# A nanobody against the strand and helix surface of a GIY-YIG domain

The site on this bacterial GIY-YIG domain-containing protein poses a mixed chemical problem. Arginines and glutamates lie beside small hydrophobic side chains and exposed backbone, and a binder that displaces water from those polar groups has to offer them new partners. All structures and binding effects described here are predicted by computation, and none has been measured.

Target sequence: MWSIYIIRCGDRSLYTGISNNVAKRFAVHQSGSSKAAKYTRTRHPLRLVFTAEIGTKSAASRMEYCVKQLPKRTKENLVAGTISLSDLGLIKT

Starting nanobody (VHH): QVQLVESGGGLVQAGGSLRLSCAASGRTSSILRVAWFRRAPGKEREFVAAIIESDGSTYYTDSVKGRFTISRDHAKNTVSLQMNSLRPEDTAVYYCAAHLEGVRDTKNYSSWGQGTRVTVSA

Modelled complex:
Amino acid sequence: MWSIYIIRCGDRSLYTGISNNVAKRFAVHQSGSSKAAKYTRTRHPLRLVFTAEIGTKSAASRMEYCVKQLPKRTKENLVAGTISLSDLGLIKT
Amino acid sequence: QVQLVESGGGLVQAGGSLRLSCAASGRTSSILRVAWFRRAPGKEREFVAAIIESDGSTYYTDSVKGRFTISRDHAKNTVSLQMNSLRPEDTAVYYCAAHLEGVRDTKNYSSWGQGTRVTVSA
């Protein structure tokens, strides 16, 4: 089961990623190791603010690409729960 | 799984205040976001306010900004909605809802309370 997740970074920016184990992947980001994304390693503190289960790795990868293209305003609405992935037409209901 | 129970609803005159509470139990460590929604008679349920567990960020619908305040008591696993300067159009059943990690859901909220009624008289 692959999920999409969003991290709030210390500079208030949002980072989008995918994983089959979000808790473990977030711990890697928190550690600041070379396995963490360059973007998050320099933008502590990090807070997990959104997760959603997607399915296969290929489905999650397509979702990640789409979410990364969203305006920040729209990503903030997703984090706030005022709009869903389904509302954006990114998931079949 | 998480159970949510709302309290604090009632009858109040316009201009008055009420404080709603949402008590969470169960796997409360899985909560990423708590929100209040409301449903007025004959209308669709609408978003009111939300608070993000991890960073304390808050969000409000425009019609309640400056009048309502959402807050969290982490030690008591409660989220409160302080409603000031109430208007008759705030009359609704208010629902608490949670977005949880590790749960498959294409919607943003997977756990809901039963609701608490708020009536604001003219």

Numbering is sequential along each chain and follows no antibody scheme. The starting nanobody is the first parent sequence. Each mutant is compared with the current parent and replaces it only by improving on it.

## CDR3 between the target's strand and helices

The first mutant changes V to D at position 103 and Y to K at position 109, both in CDR3. In the parent, V103 grazes target E53, while Y109 hydrogen-bonds to the backbone of target A80 and rests against G81. Computed binding goes down sharply, and no reliable pose emerges. Removing the tyrosine contacts or placing an acid near target E53 could each be responsible.

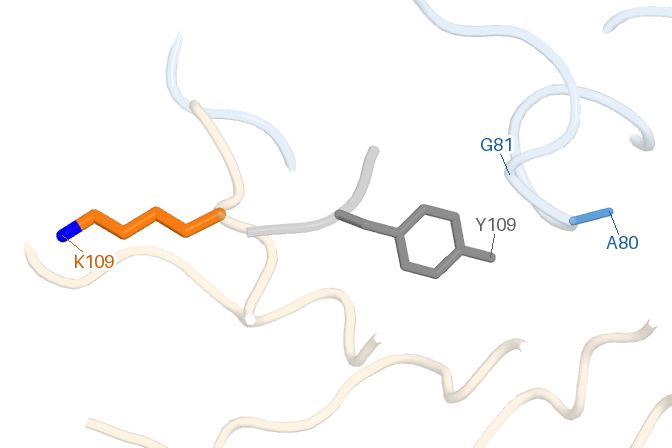
Y to K at position 109, overlaid on the parent's pose near target A80 and G81, with the old side chain gray, the new one orange and target residues blue. The close-ups each come from a single predicted structure, whose polar contacts are dashed; a bond that most other predictions lack is treated as absent in the text.

The next mutant pairs H to F at position 99 with N to D at position 108. Binder H99 hydrogen-bonds to the backbone of target T51, and binder N108 to that of target I83 while touching G81. Predicted affinity is far lower, and the binder's placement is uncertain. Neither new side chain can donate a hydrogen bond, which may matter, but their effects cannot be separated.

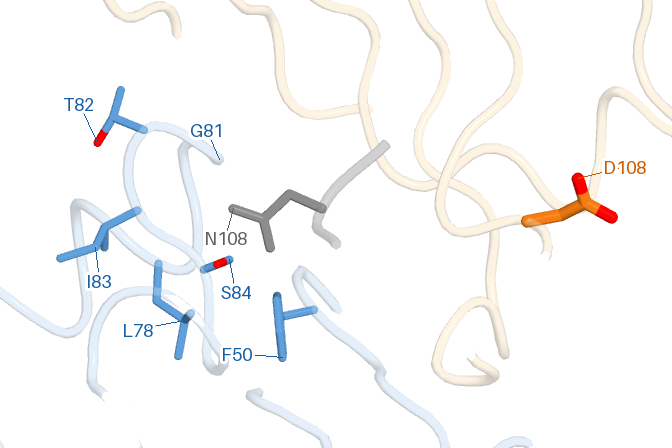
N to D at position 108, overlaid on the parent's pose among target F50, L78 and G81 to S84.

Two more CDR3 substitutions follow, R to L at position 104 and T to G at position 106. The arginine brushes target E53 and I54, and the threonine lies against target I91. This mutant is a much poorer predicted binder, without a dependable pose. Glycine may loosen the loop, and losing a positive charge near target E53 may add to the cost.

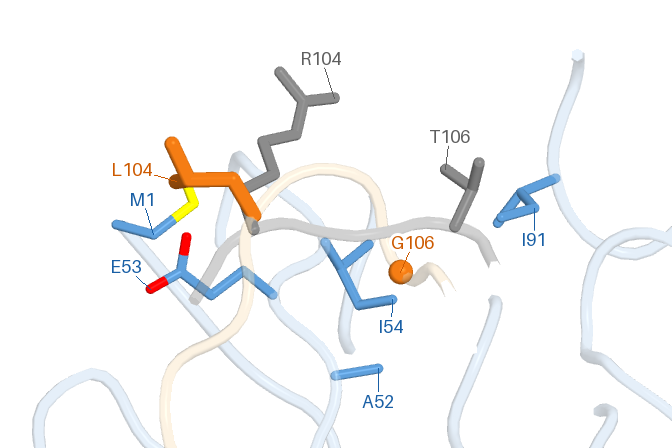
R to L at position 104 and T to G at position 106, with target M1, A52, E53, I54 and I91.

Another mutant combines E to I at position 101 with V to S at position 103. Both old residues make only light contact, the glutamate with target L48 and T51 and the valine with target E53. Predicted affinity increases, and this becomes the parent sequence. I101 and S103 still only skim target T51 and E53, respectively, but binder L32 in CDR1 gains contact with target L48. The loops may settle better, though the local contacts explain little.

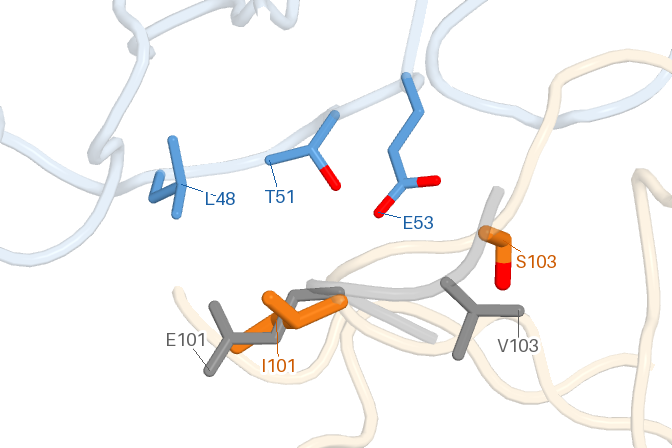
E to I at position 101 and V to S at position 103, with target L48, T51 and E53.

## CDR2 and CDR3 along the target strand

In CDR2, A to I at position 50 comes with S to Y at position 54. The alanine just reaches target A80, and the serine hydrogen-bonds to the backbone of target L48. Predicted affinity decreases steeply, leaving no trustworthy model of the complex. Both substitutions add bulk, so crowding is plausible, as is loss of the serine's short-range bond.

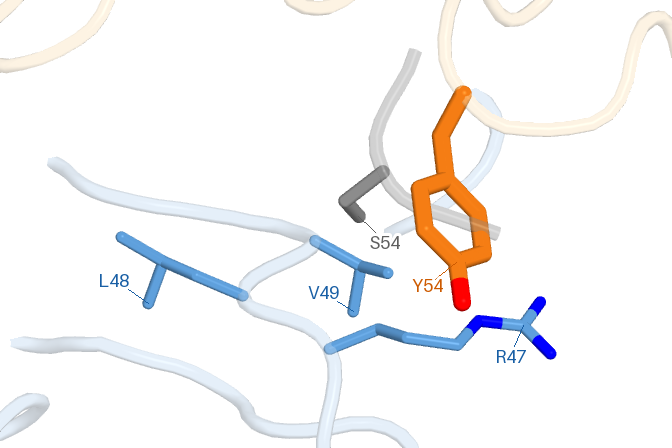
S to Y at position 54, beside target R47, L48 and V49.

A single substitution, H to R at position 99, replaces the CDR3 histidine that bonds to the backbone of target T51. Computed binding goes up greatly, and R99 joins the parent sequence. The arginine keeps that bond, and the backbone of binder G102 now also bonds to T51. Binder D55 gains contact with target V49, while binder L32 loses target L48. The gain belongs to this substitution, perhaps because a longer, flexible donor holds the strand while letting neighboring residues seat better.

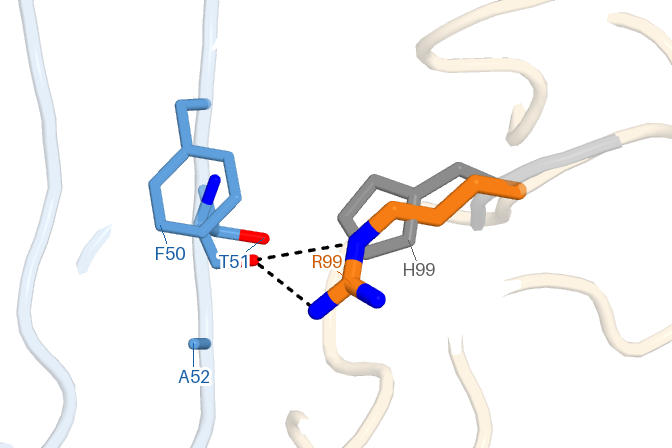
H to R at position 99, beside target F50, T51 and A52.

Nearby, I to S at position 101 is combined with G to R at position 102. The isoleucine lightly touches target T51, to which the glycine backbone is hydrogen-bonded. The result is a far poorer predicted binder. Binder S101 makes a backbone bond to T51 and R102 forms a salt bridge with target E53, but position 102 gives up its T51 bond, and binder R33 loses its bond to the backbone of target A80. The attractive new contacts may come at the price of a shifted fit elsewhere.

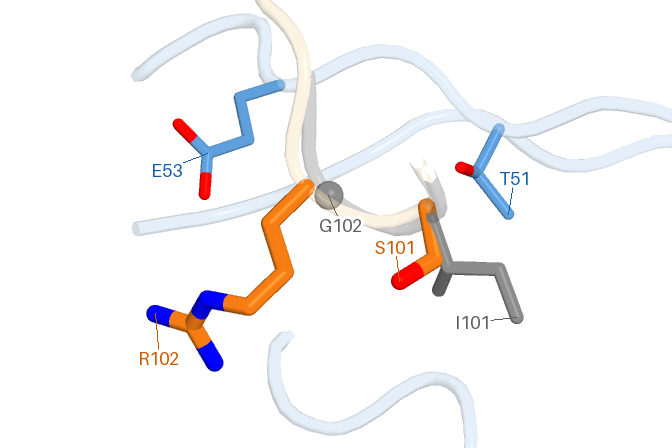
I to S at position 101 and G to R at position 102, with target T51 and E53.

The next mutant changes the binder's E to W at position 53, R to H at position 99 and N to M at position 108. The CDR2 glutamate has no lasting target contact, while R99 and N108 bond to the backbones of target T51 and G81, respectively. Predicted affinity is much lower. W53 finds no stable partner, H99 only grazes target T51, and M108 lies against target G81, I83 and S84 without a hydrogen bond. Undoing the favorable arginine probably contributes.

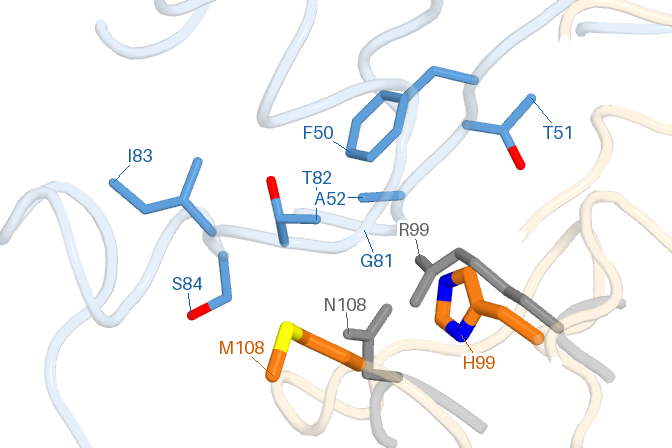
R to H at position 99 and N to M at position 108, with target F50 to A52 and G81 to S84.

## CDR2 at the target's arginine cluster

On its own, D to N at position 55 alters a CDR2 residue that forms salt bridges with target R8 and R12 and sits against R47 and V49. Computed binding goes down heavily, and the pose becomes unreliable. Asparagine has nearly the shape of aspartate but is neutral, so the negative charge is very likely what this basic patch requires.

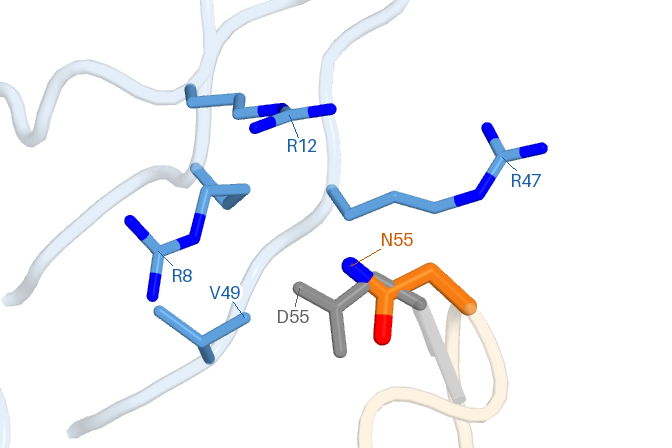
D to N at position 55, among target R8, R12, R47 and V49.

A triple mutant carries A to F at position 50, D to Y at position 55 and S to V at position 103. In the parent, A50 brushes target A80, D55 pairs with target R8 and R12, and S103 shares a backbone-to-backbone hydrogen bond with target E53. Predicted affinity decreases greatly, with no well-defined complex. The missing charge could suffice, although aromatic bulk and the return to valine may also count.

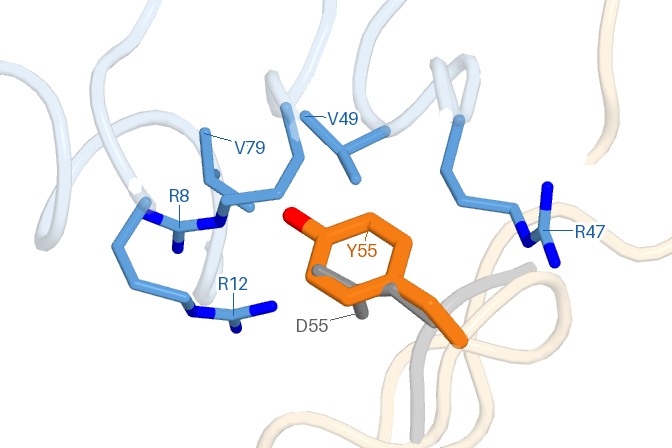
D to Y at position 55, overlaid on the parent's pose near target R8, R12, R47, V49 and V79.

D to Y at position 55 also appears with R to S at position 99 and D to N at position 105. Besides the D55 salt bridges and the bond from R99 to target T51, this involves binder D105, which contacts target S84, L85 and I91 and bonds to the backbones of L85 and S86. This is a much poorer predicted binder, and it cannot be placed with confidence. Changes at positions 55 and 99 could explain that, leaving the effect of N105 unknown.

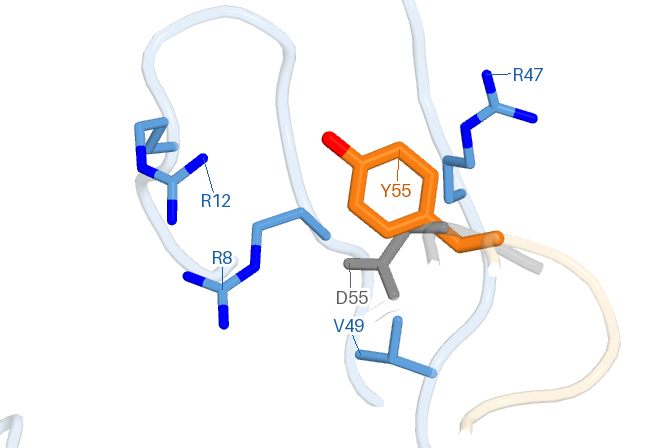
D to Y at position 55, with target R8, R12, R47 and V49.

## CDR3 near the target's C-terminus

Three adjacent residues change together: T to L at position 106, K to R at position 107 and N to E at position 108. In the current parent, T106 and K107 have no persistent target contact, and N108 bonds to the backbone of target G81. Predicted affinity is higher, and all three substitutions enter the parent sequence. L106 now rests on target T93, R107 remains unengaged, and E108 only skims target L78, G81 and S84. Binder R33 loses its contact with G81. Leucine's longer nonpolar reach may outweigh these losses, but no mutant isolates it.

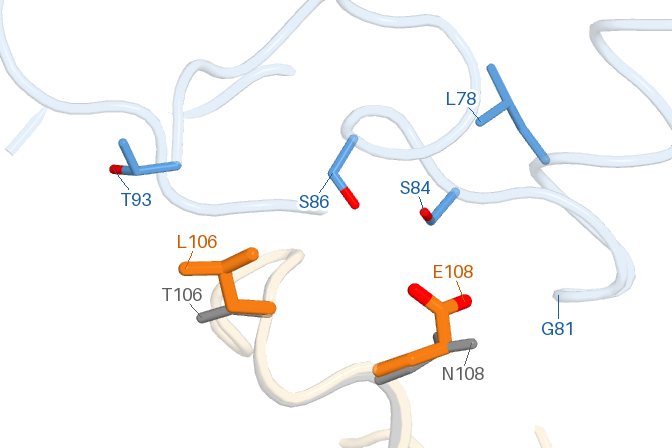
T to L at position 106 and N to E at position 108, with target L78, G81, S84, S86 and T93.

## The middle of the site, around target V49, T51 and V79

One mutant spans all three CDRs, with R to I at position 33, I to M at position 52 and G to N at position 102. Binder R33 bonds to the backbones of target L78, V79 and A80, I52 nestles against target V49 and V79, and the G102 backbone bonds to target T51. Computed binding goes far down, with no credible pose. Isoleucine cannot replace arginine's hydrogen bonds at the helix end, which is one possible cause among several.

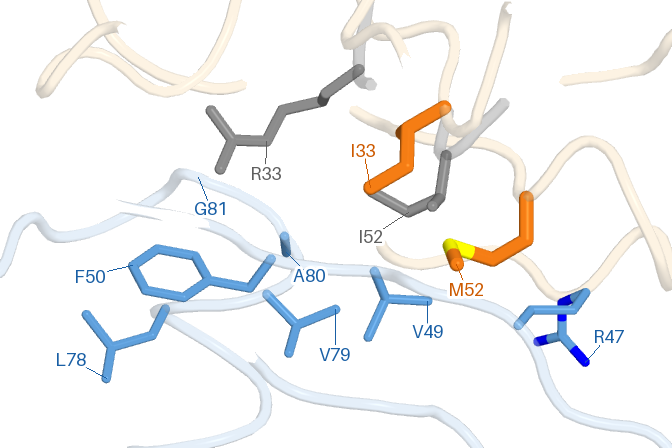
R to I at position 33 and I to M at position 52, with target R47, V49, F50 and L78 to G81.

Next comes I to R at position 101, where the CDR3 isoleucine makes only glancing contact with target T51. Predicted affinity is far lower, and the binding geometry is unresolved. So slight a contact does not explain the loss, though another positive charge near binder R99 and R104 might disturb the loop.

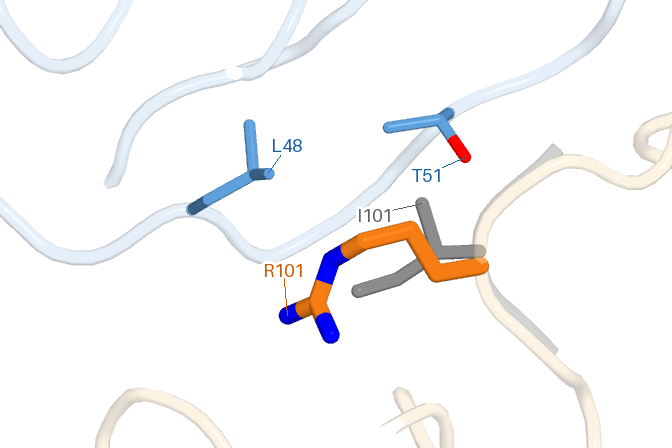
I to R at position 101, overlaid on the parent's pose near target L48 and T51.

The substitution I to L at position 52 changes the CDR2 side chain that lies against target V49 and V79. Predicted affinity decreases sharply, and no convincing pose remains. The two residues share size and hydrophobicity, which suggests that the fit depends on where the side chain branches.

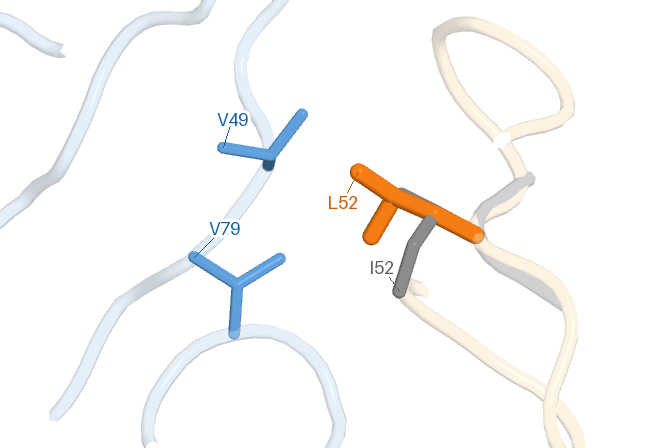
I to L at position 52, overlaid on the parent's pose against target V49 and V79.

Another mutant combines Y to P at position 59, R to K at position 99 and S to T at position 103. Binder Y59, in CDR2, hydrogen-bonds to target R8 and E76 and covers V79 and A80, while R99 and S103 bond to the backbones of target T51 and E53. It is a far poorer predicted binder, with an uncertain pose. Proline removes the ring and hydroxyl and may distort the backbone, but the two milder substitutions could also contribute.

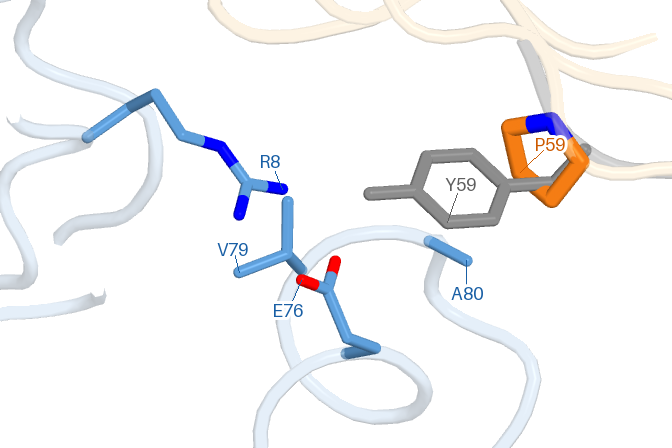
Y to P at position 59, overlaid on the parent's pose near target R8, E76, V79 and A80.

## The whole interface

The best design carries R99, I101, S103, L106, R107 and E108, all in CDR3, and its predicted affinity is far higher than the starting nanobody's.

Its sequence is: QVQLVESGGGLVQAGGSLRLSCAASGRTSSILRVAWFRRAPGKEREFVAAIIESDGSTYYTDSVKGRFTISRDHAKNTVSLQMNSLRPEDTAVYYCAARLIGSRDLREYSSWGQGTRVTVSA

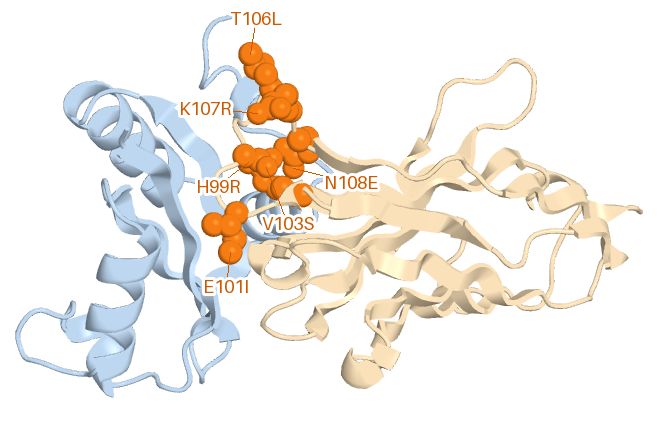
The final complex, with the target pale blue, the binder pale orange and side chains that differ from the start as orange spheres.

The predictions favor an aspartate at binder position 55 facing target R8 and R12, an isoleucine at 52 against target V49 and V79, and an arginine at 99 reaching the backbone of target T51. Single substitutions support each of these choices.

With less direct evidence, they favor binder R33 to hydrogen-bond to the target's helix end, Y59 to supply both a ring and a hydroxyl, and small residues at 50 and 54. In CDR3, compact G102 and S103 offer their backbones to the target strand, while D105 and a nonpolar L106 engage the target's C-terminal segment.

The predictions argue against neutralizing position 55, changing the branching at 52 or putting arginine at 101. They also suggest avoiding added bulk in CDR2, and any new salt bridge that costs existing hydrogen bonds to the target's backbone.